Engineer: The target is a DUF5680 domain-containing protein from Pseudomonadota.

Target sequence: MKFAALLGKKLKDDDVIEVLETHDMTVVYEFDRTHENMNDLYWSDSKPDGFQFGFDKDQVLYVVFLYITASEGFEPIDASTLDFPIYGTFDEAKNSFEADGISYSQSSGESGSSMYKWWIKGDFGSFTRHYQYQDGSLFRVTLSRKVSA

Starting minibinder: GIRLTKDAENKIQRKLLQFAYDANLEEDKVTMTVEPPRKIADGIYRIELLLKANGETYRLSVEIPESEIIQ

Structure prediction before any mutation:
Amino acid sequence: MKFAALLGKKLKDDDVIEVLETHDMTVVYEFDRTHENMNDLYWSDSKPDGFQFGFDKDQVLYVVFLYITASEGFEPIDASTLDFPIYGTFDEAKNSFEADGISYSQSSGESGSSMYKWWIKGDFGSFTRHYQYQDGSLFRVTLSRKVSA
Amino acid sequence: GIRLTKDAENKIQRKLLQFAYDANLEEDKVTMTVEPPRKIADGIYRIELLLKANGETYRLSVEIPESEIIQ
């Protein structure tokens, strides 16, 4: 599936609806119940297929979470269905980004957040691809829409 | 120190990503401090998040079930 091609589309766009129907996904509305001046969101999960959609207040798809290892009740996504490489280690991802001339940012174990000790995020123009590692293994990939700067 | 499950950390990441997106920032431009969990009801904890970006400070939170706290 070409998940990155869906970023920026709306919940009711034909391409998005096709994915939701094919994967029997429902949409859950989340309002700012904690009164933090946060916008409302919509979430849609495919736990059996290992992915989650996040839509902003205008129902624009702005983030896709891809579960490489099981977490939050999600089964691992079948990596063979992805149109981008799965880098099993942080160093593999970094070496590949450098070899391909991909601009990226990264954490380090000493200077990163304790929550995100090992991550690397590639810039692909209209979107970013973020690889998260735990205990030396890739556990989640996040695709995020770049909002026009 | 306090240890969170992967599930709780993912909830915090989703909140950070939403905050950054709403602010038209990349999330790695946001400095986040995760405060210790506090019990707010039977089986429910709140984790307060202190976010710093562009010279401003923001306070957000996530609510998580007790099963996602390593005590």
């Amino acid at each position: 599936m070409k998940f990155a091609a869906l970023l920026g589309k709306k919940l009711k766009d034909d391409d998005v609806i096709e994915v939701l129907e094919t994967h029997d996904m429902t949409v859950v509305y989340e309002f700012d119940r904690t009164h933090e001046n946060m916008n409302d969101l919509y979430w849609s999960d495919s736990k059996p297929d290992g992915f989650q959609f996040g839509f902003d207040k205008d129902q624009v798809l702005y983030v896709v979470f891809l579960y490489i290892t099981a977490s939050e009740g999600f089964e691992p996504i079948d990596a063979s269905t992805l149109d981008f490489p799965i880098y099993g280690t942080f160093d593999e991802a970094k070496n590949s980004f450098e070899a391909d001339g991909i601009s990226y940012s990264q954490s380090s174990g000493e200077s990163g957040s304790s929550m995100y000790k090992w991550w690397i995020k590639g810039d692909f123009g209209s979107f970013t691809r973020h690889y998260q590692y735990q205990d030396g293994s890739l556990f989640r990939v996040t695709l995020s829409r770049k909002v026009s700067a | 120190g306090i240890r969170l499950t992967k599930d709780a950390e993912n909830k915090i990441q989703r909140k950070l990503l939403q905050f950054a997106y709403d602010a038209n920032l990349e999330e790695d431009k946001v400095t986040m401090t995760v405060e210790p969990p506090r019990k707010i009801a039977d089986g429910i904890y709140r984790i307060e998040l202190l976010l710093k970006a562009n010279g401003e400070t923001y306070r957000l939170s996530v609510e998580i079930p007790e099963s996602e706290i390593i005590q």

All structures and binding effects here are computed predictions rather than measurements.

In the binder, loop residue E26 forms a salt bridge with target K121, and strand residue L60 rests against target E36 and M38. Do E26S and L60N sacrifice predicted binding strength?

Analyst: Yes, predicted strength falls, so the starting design stays. S26 only hydrogen-bonds to K121, and although N60 bonds to the E36 backbone, binder K15 and S61 exchange E36 for other partners. Either change could be responsible.

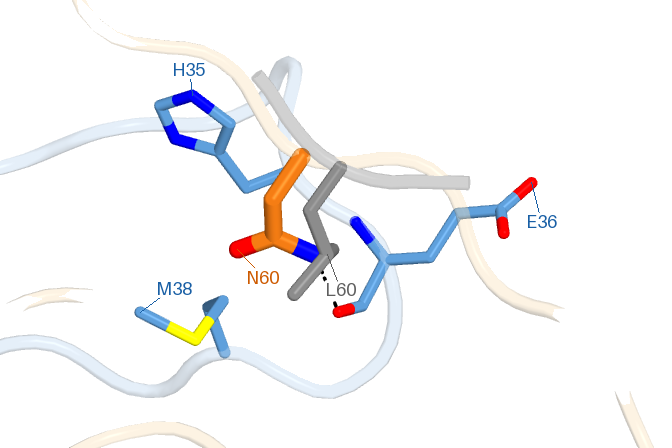
L60N near target H35, E36 and M38, with the old side chain gray, the new one orange and target residues blue. The close-ups each come from a single predicted structure, whose polar contacts are dashed; the description keeps to bonds found in a majority of the models.

Engineer: Binder helix residue N10 hydrogen-bonds to target S71, E72 and R140. Comment on whether N10W favours or disfavours modelled binding.

Analyst: It disfavours modelled binding. Tryptophan reaches target F65 and Y67 but gives up asparagine's hydrogen bonds, and binder Q13 loses R140. The bulky ring probably disturbs this polar network.

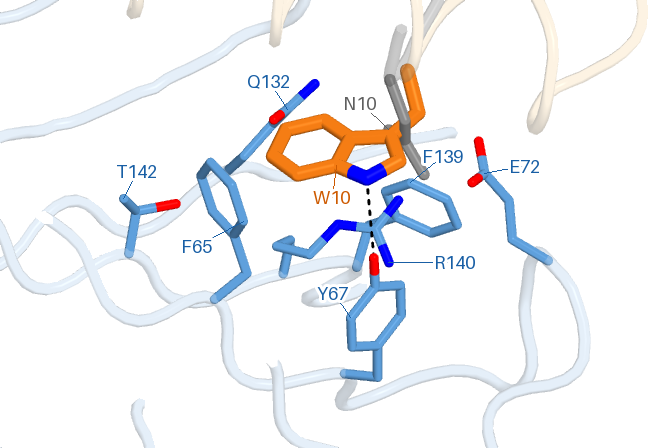
N10W among target F65, Y67, E72 and R140.

Engineer: I12, on the same helix, leans against target M115. Does I12H impair predicted binding?

Analyst: Yes, severely, and no reliable bound arrangement is predicted. Polar histidine may suit the greasy methionine less well, but there are no contacts to confirm that.

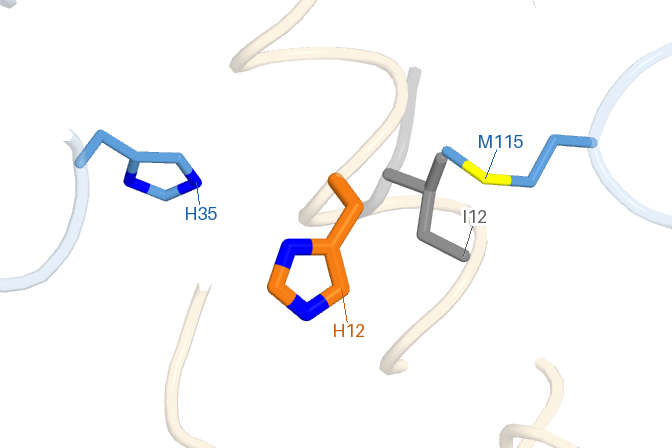
I12H beside target H35 and M115.

Engineer: Binder helix residue K6 touches target T69, Q134 and F139, while loop residue D28 meets target S105, W119 and K121. Do K6R and D28K sacrifice predicted strength?

Analyst: Yes, predicted strength drops sharply, and the binder cannot be placed with confidence. Reversing the charge of D28 plausibly turns its salt bridge with K121 into repulsion, though K6R may contribute.

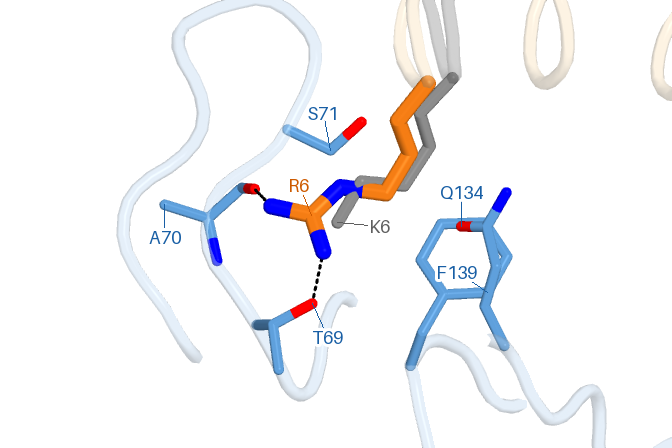
K6R near target T69, Q134 and F139.

Engineer: Binder helix residue D7 hydrogen-bonds to target S71 and the E72 backbone. Is D7E expected to favour or disfavour binding?

Analyst: It is expected to favour binding, and it is carried forward. The longer glutamate keeps the E72 contacts, while both it and binder N10 lose their bonds to S71. These contacts do not explain the gain.

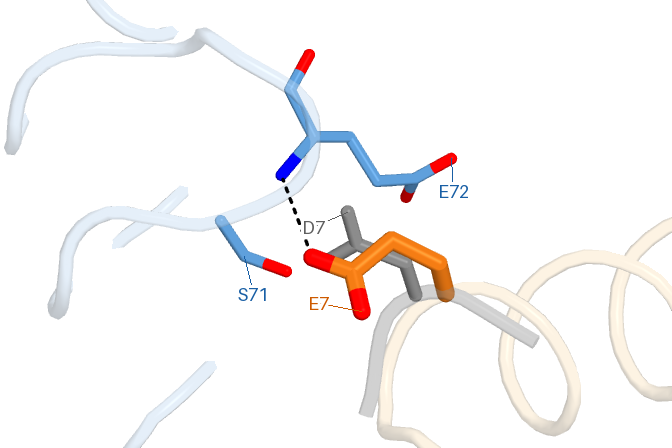
D7E beside target S71 and E72.

Engineer: On this design's helix, Q13 hydrogen-bonds to target Q132 and R140, and K15 engages target T34 and E36. Do Q13A and K15A impair modelled binding?

Analyst: Yes, modelled binding is greatly impaired, with no dependable placement. Alanine's methyl group makes neither hydrogen bonds nor salt bridges, so lost polar anchoring at either position is a likely cause.

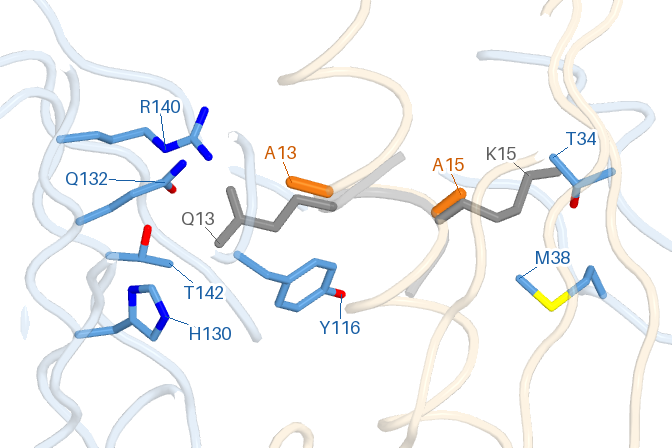
Q13A and K15A near target T34, Q132 and R140.

Engineer: Binder K6 lies against target Q134 and F139, helix residue D22 bonds to target N39, and loop residue N24 touches target V147. Do K6F, D22G and N24L cost predicted strength?

Analyst: Yes, predicted strength is lower. The binder shifts, F6 keeps only Q134, and G22 and L24 merely graze the target. The added hydrophobic groups seem to find little to cover, and glycine may loosen the helix.

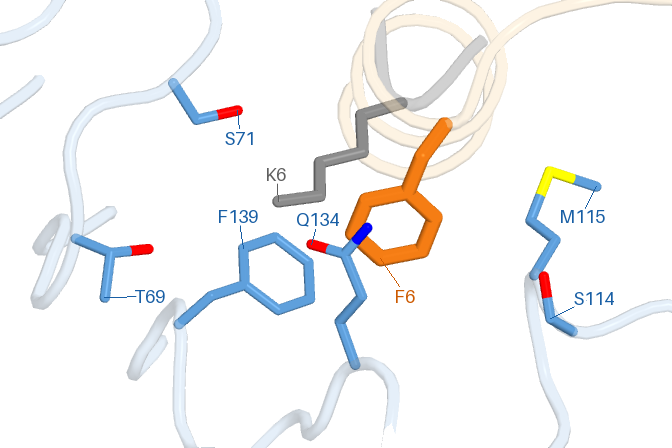
K6F near target Q134 and F139.

Engineer: Binder helix residue E9 contacts target S113 and M115, and strand residue S61 hydrogen-bonds to target E36. Comment on how E9P with S61F affects predicted binding.

Analyst: The pair disfavours predicted binding. P9 keeps M115 and F61 meets target T34, but the hydrogen bonds at both positions go, as does binder K15's salt bridge to E36. Proline may also strain the helix.

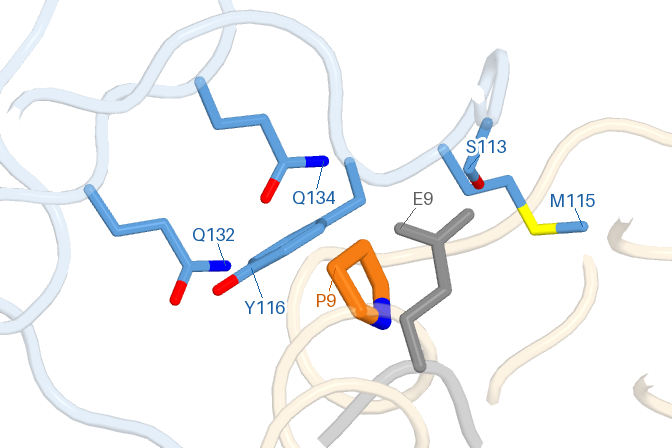
E9P near target S113 and M115.

Engineer: Binder K6 still touches target Q134 and F139, Q13 bonds to target Q132 and R140, and D22 to target N39. Do K6Q, Q13D and D22L impair modelled binding?

Analyst: No, they improve modelled binding, giving the best design so far. The binder shifts, and D13 forms salt bridges with target K117 and R140 while keeping Q132. L22 lies against target N39, D56 and Y62, whereas Q6 makes little contact. An acid between basic residues and a leucine beside an aromatic ring both look helpful, but this round isolates neither.

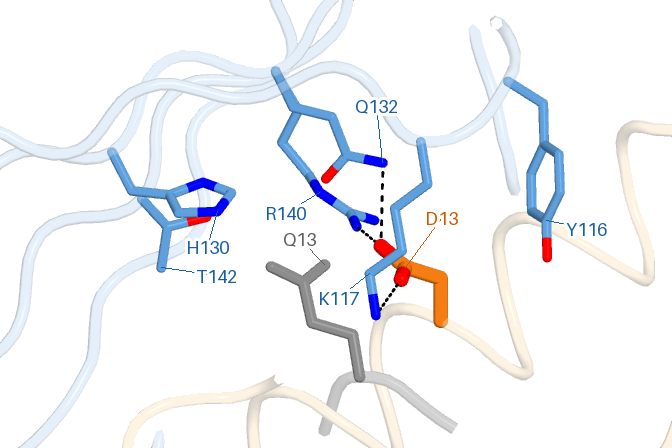
Q13D among target K117, Q132 and R140.

Engineer: On the binder helix, E7 now bonds to target S71 and the E72 backbone, while F19 skims target N39. Do E7T and F19L sacrifice predicted strength?

Analyst: Yes, predicted strength declines. T7 scarcely reaches E72, and L19 only brushes target L41. Threonine's failure to keep those hydrogen bonds is a plausible cause, though F19L may matter too.

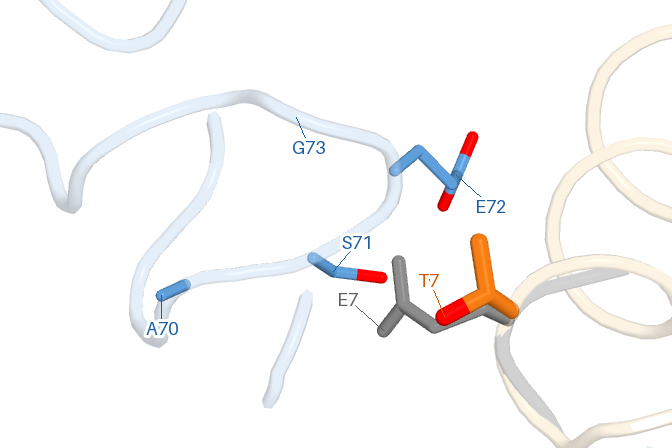
E7T beside target S71 and E72.

Engineer: Binder N10 bonds to target S71 and Q134. In the binder loop, N24 grazes target V147, and E27 engages target K117, W119 and H130. Do N10S, N24V and E27Y favour or disfavour computed binding?

Analyst: They strongly disfavour computed binding. S10 bonds to target E72 and R140 instead, and V24 settles against V147. Y27 still touches the rings but lacks the K117 salt bridge and H130 hydrogen bond, losses that may outweigh the added packing.

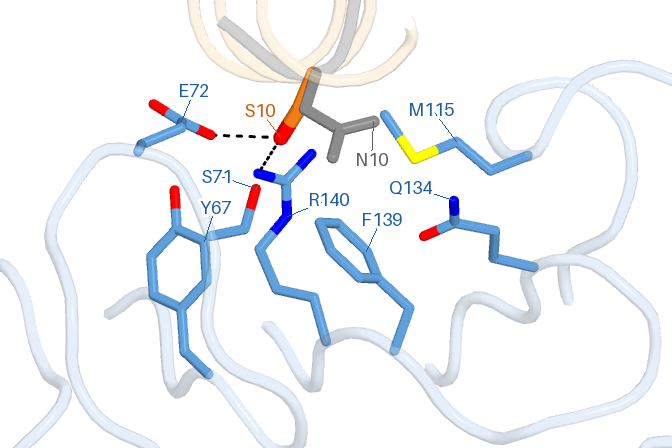
N10S among target S71, E72, Q134 and R140.

Engineer: Binder E7 contacts target S71 and E72, D13 pairs with target K117 and R140, and L22 meets target N39, D56 and Y62. Do the reversions E7D, D13Q and L22D impair predicted binding?

Analyst: Yes, predicted binding is impaired. The binder shifts, and although D7 keeps its hydrogen bonds, Q13 forms no salt bridges and D22 reaches only N39. With Q6 still present, this suggests that the reverted positions matter as a group.

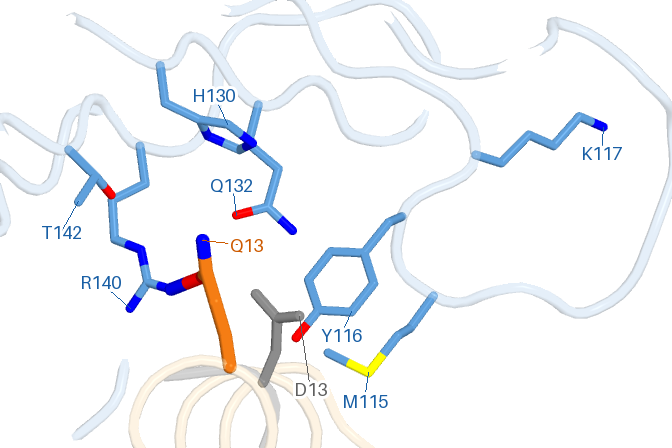
D13Q near target Y116, K117 and R140.

Engineer: Along the binder helix, Q6 skims target Y116 and Q134, K11 touches target E72, and Q18 engages target Q52, Y62 and F65. Do Q6T, K11T and Q18V sacrifice modelled strength?

Analyst: Yes, much modelled strength is lost. T6 stays peripheral and T11 bonds to E72. V18 sits against target W43 and F65 without bonding to Q52, and binder R14 loses target Q52 and Y67. This aromatic patch may need polar partners as well as packing.

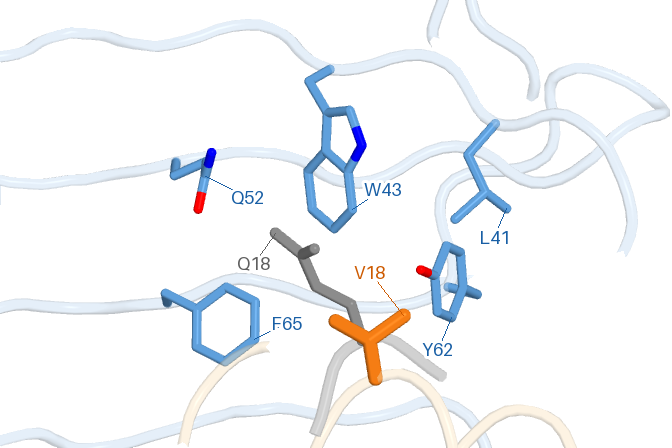
Q18V among target W43, Q52, Y62 and F65.

Engineer: Binder helix residue R14 contacts target Q52, F65, Y67 and E72, and L16 grazes target K117. Binder E26 bonds to target S105 and K121. Comment on whether R14S, L16G and E26G favour predicted binding.

Analyst: They heavily disfavour predicted binding. The binder moves, S14 meets target F139 and R140 instead, G16 hardly touches anything, and G26 has no stable partner. Serine probably cannot span arginine's network, and the glycines may add costly flexibility.

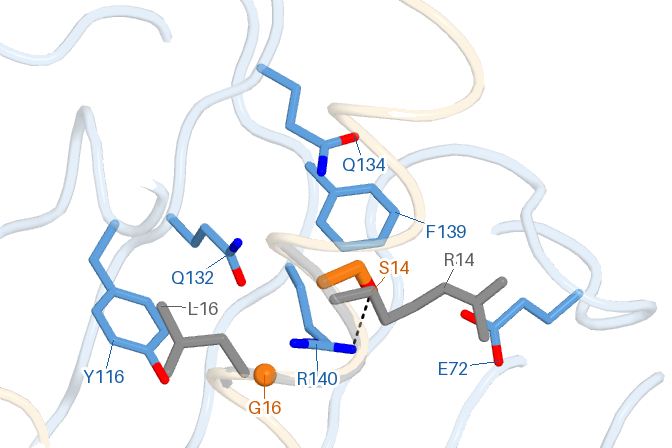
R14S and L16G near target E72, F139 and R140, with the old binder laid onto the new pose.

Engineer: Binder helix residue Y21 nestles among target Y62, V63, K121, T142 and S144, while S61 now only brushes target E30. Do Y21F and S61Y impair modelled binding?

Analyst: No, modelled binding improves, and both are kept. F21 holds the same site, exchanging K121 for target H130, and binder E26 gains packing against target W119 and K121. Y61 has no lasting contact, so a better fit without the hydroxyl at 21 is the likelier explanation, though unproven.

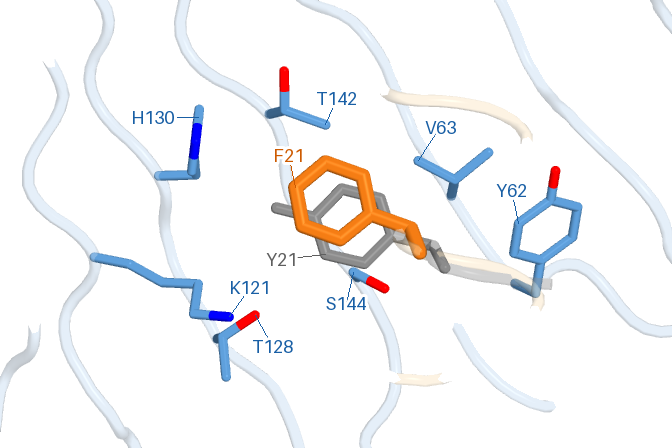
Y21F among target Y62, V63, K121 and H130.

Engineer: Binder E9 contacts target S114 and M115, E27 hydrogen-bonds to target W119 and H130, and strand residue Y58 skims target H35. Do E9D, E27R and Y58N sacrifice predicted strength?

Analyst: Yes, predicted strength falls far below that of the best design so far. D9 and N58 lack steady partners, and R27 lies against target Y116 and W119 without hydrogen bonds. Aspartate may be too short, and arginine ill suited to a surface bearing lysines.

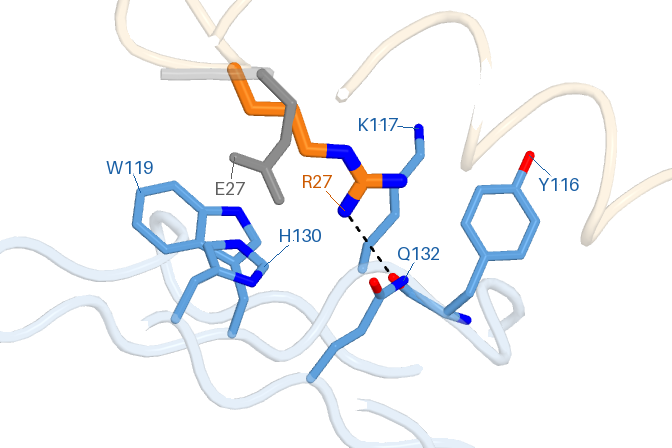
E27R near target Y116, K117, W119 and H130.

Engineer: Binder K11 rests against target E72. Does K11Y favour or disfavour computed binding?

Analyst: It disfavours computed binding. Tyrosine still touches E72, but distant binder E26 loses its bond to target S105 and some packing. Removing a positive charge beside the acid may hurt, though the local contacts do not settle it.

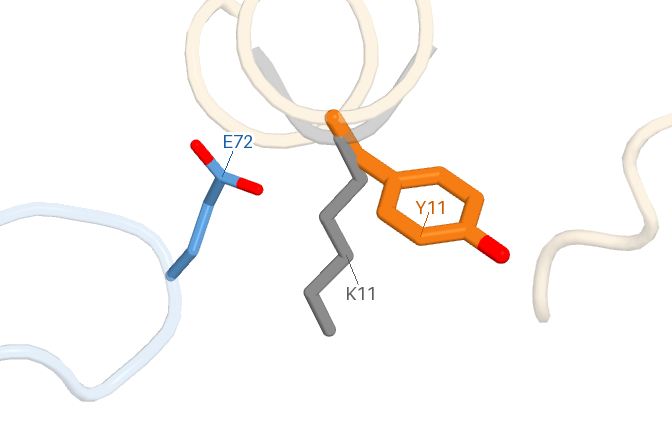
K11Y beside target E72.

Engineer: Binder E7 touches target S71 and E72, F21 fills the site around target Y62 and V63, and L22 meets target L41 and Y62. Do E7R, F21E and L22F impair predicted binding?

Analyst: Yes, predicted binding is badly impaired. R7 loses the bond to the E72 backbone, E21 leaves Y62 and V63 to pair with target K121, and F22 moves to target M38 and N39. The new salt bridge apparently cannot repay these losses.

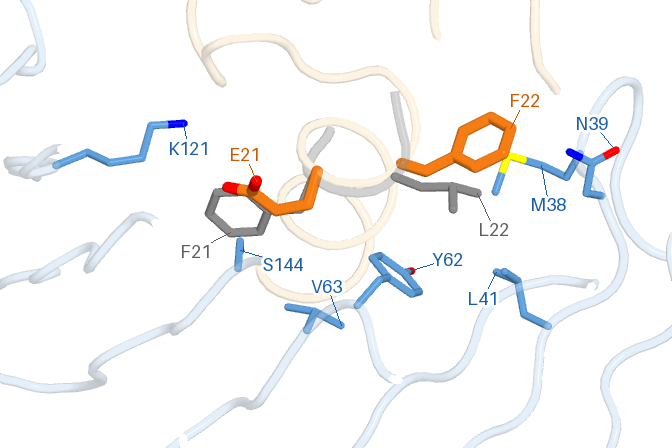
F21E and L22F near target M38, N39, Y62, V63 and K121.

Engineer: Binder F21 also touches target H130, T142 and S144, E26 engages target S105, W119 and K121, and binder loop residue V30 has no regular partner. Do F21V, E26G and V30Q sacrifice modelled strength?

Analyst: Yes, the modelled loss is large. V21 reaches only target Y62 and S144, and neither G26 nor Q30 holds a contact. An underfilled site and a released loop could both contribute.

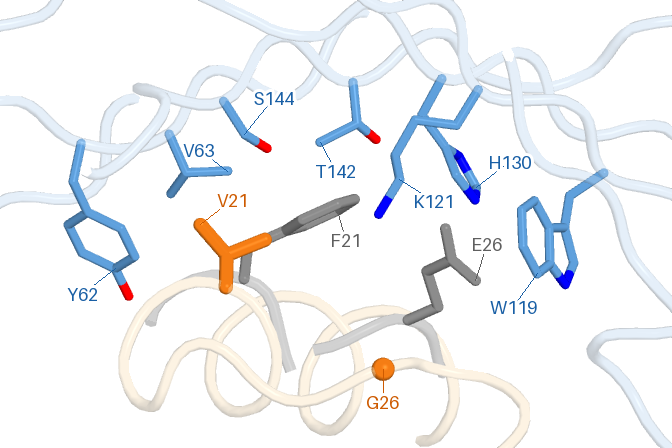
F21V and E26G near target Y62, W119, K121 and S144.

Engineer: Which design is best overall?

Analyst: The one carrying K6Q, D7E, Q13D, Y21F, D22L and S61Y. It is predicted to bind far better than the start, with a confidently modelled interface.

Final sequence: GIRLTQEAENKIDRKLLQFAFLANLEEDKVTMTVEPPRKIADGIYRIELLLKANGETYRLYVEIPESEIIQ

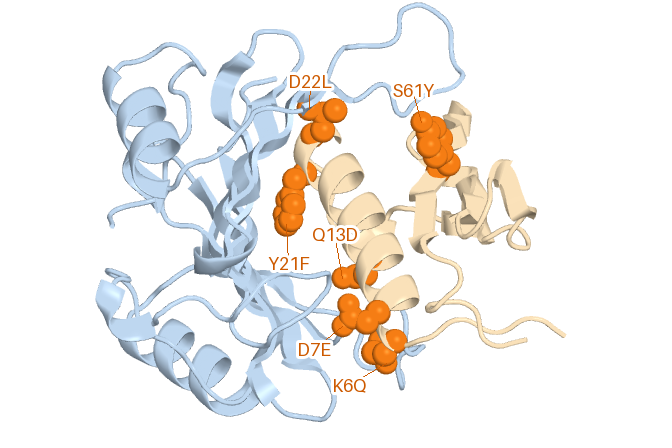
The final complex, with the target pale blue, the binder pale orange and side chains that differ from the start as orange spheres.

Engineer: What does this target want from a binder?

Analyst: The predictions favour a helix that runs from polar to hydrophobic contacts, followed by an acidic loop, though most evidence comes from combined changes. On the helix, they favour glutamate at 7, asparagine at 10 and lysine at 11 near target S71 and E72, and aspartate at 13 facing target R140. Arginine at 14 and glutamine at 18 bond to target Q52 while covering F65. Phenylalanine at 21 and leucine at 22 suit the surface around target Y62, and acids at 26 to 28 suit the region of target W119, K121 and H130.

The predictions argue against tryptophan at 10, tyrosine at 11 and histidine in place of isoleucine at 12. They also disfavour combinations that put positive charges in the acidic loop, a small or charged residue at 21, or glycine or proline in the helix.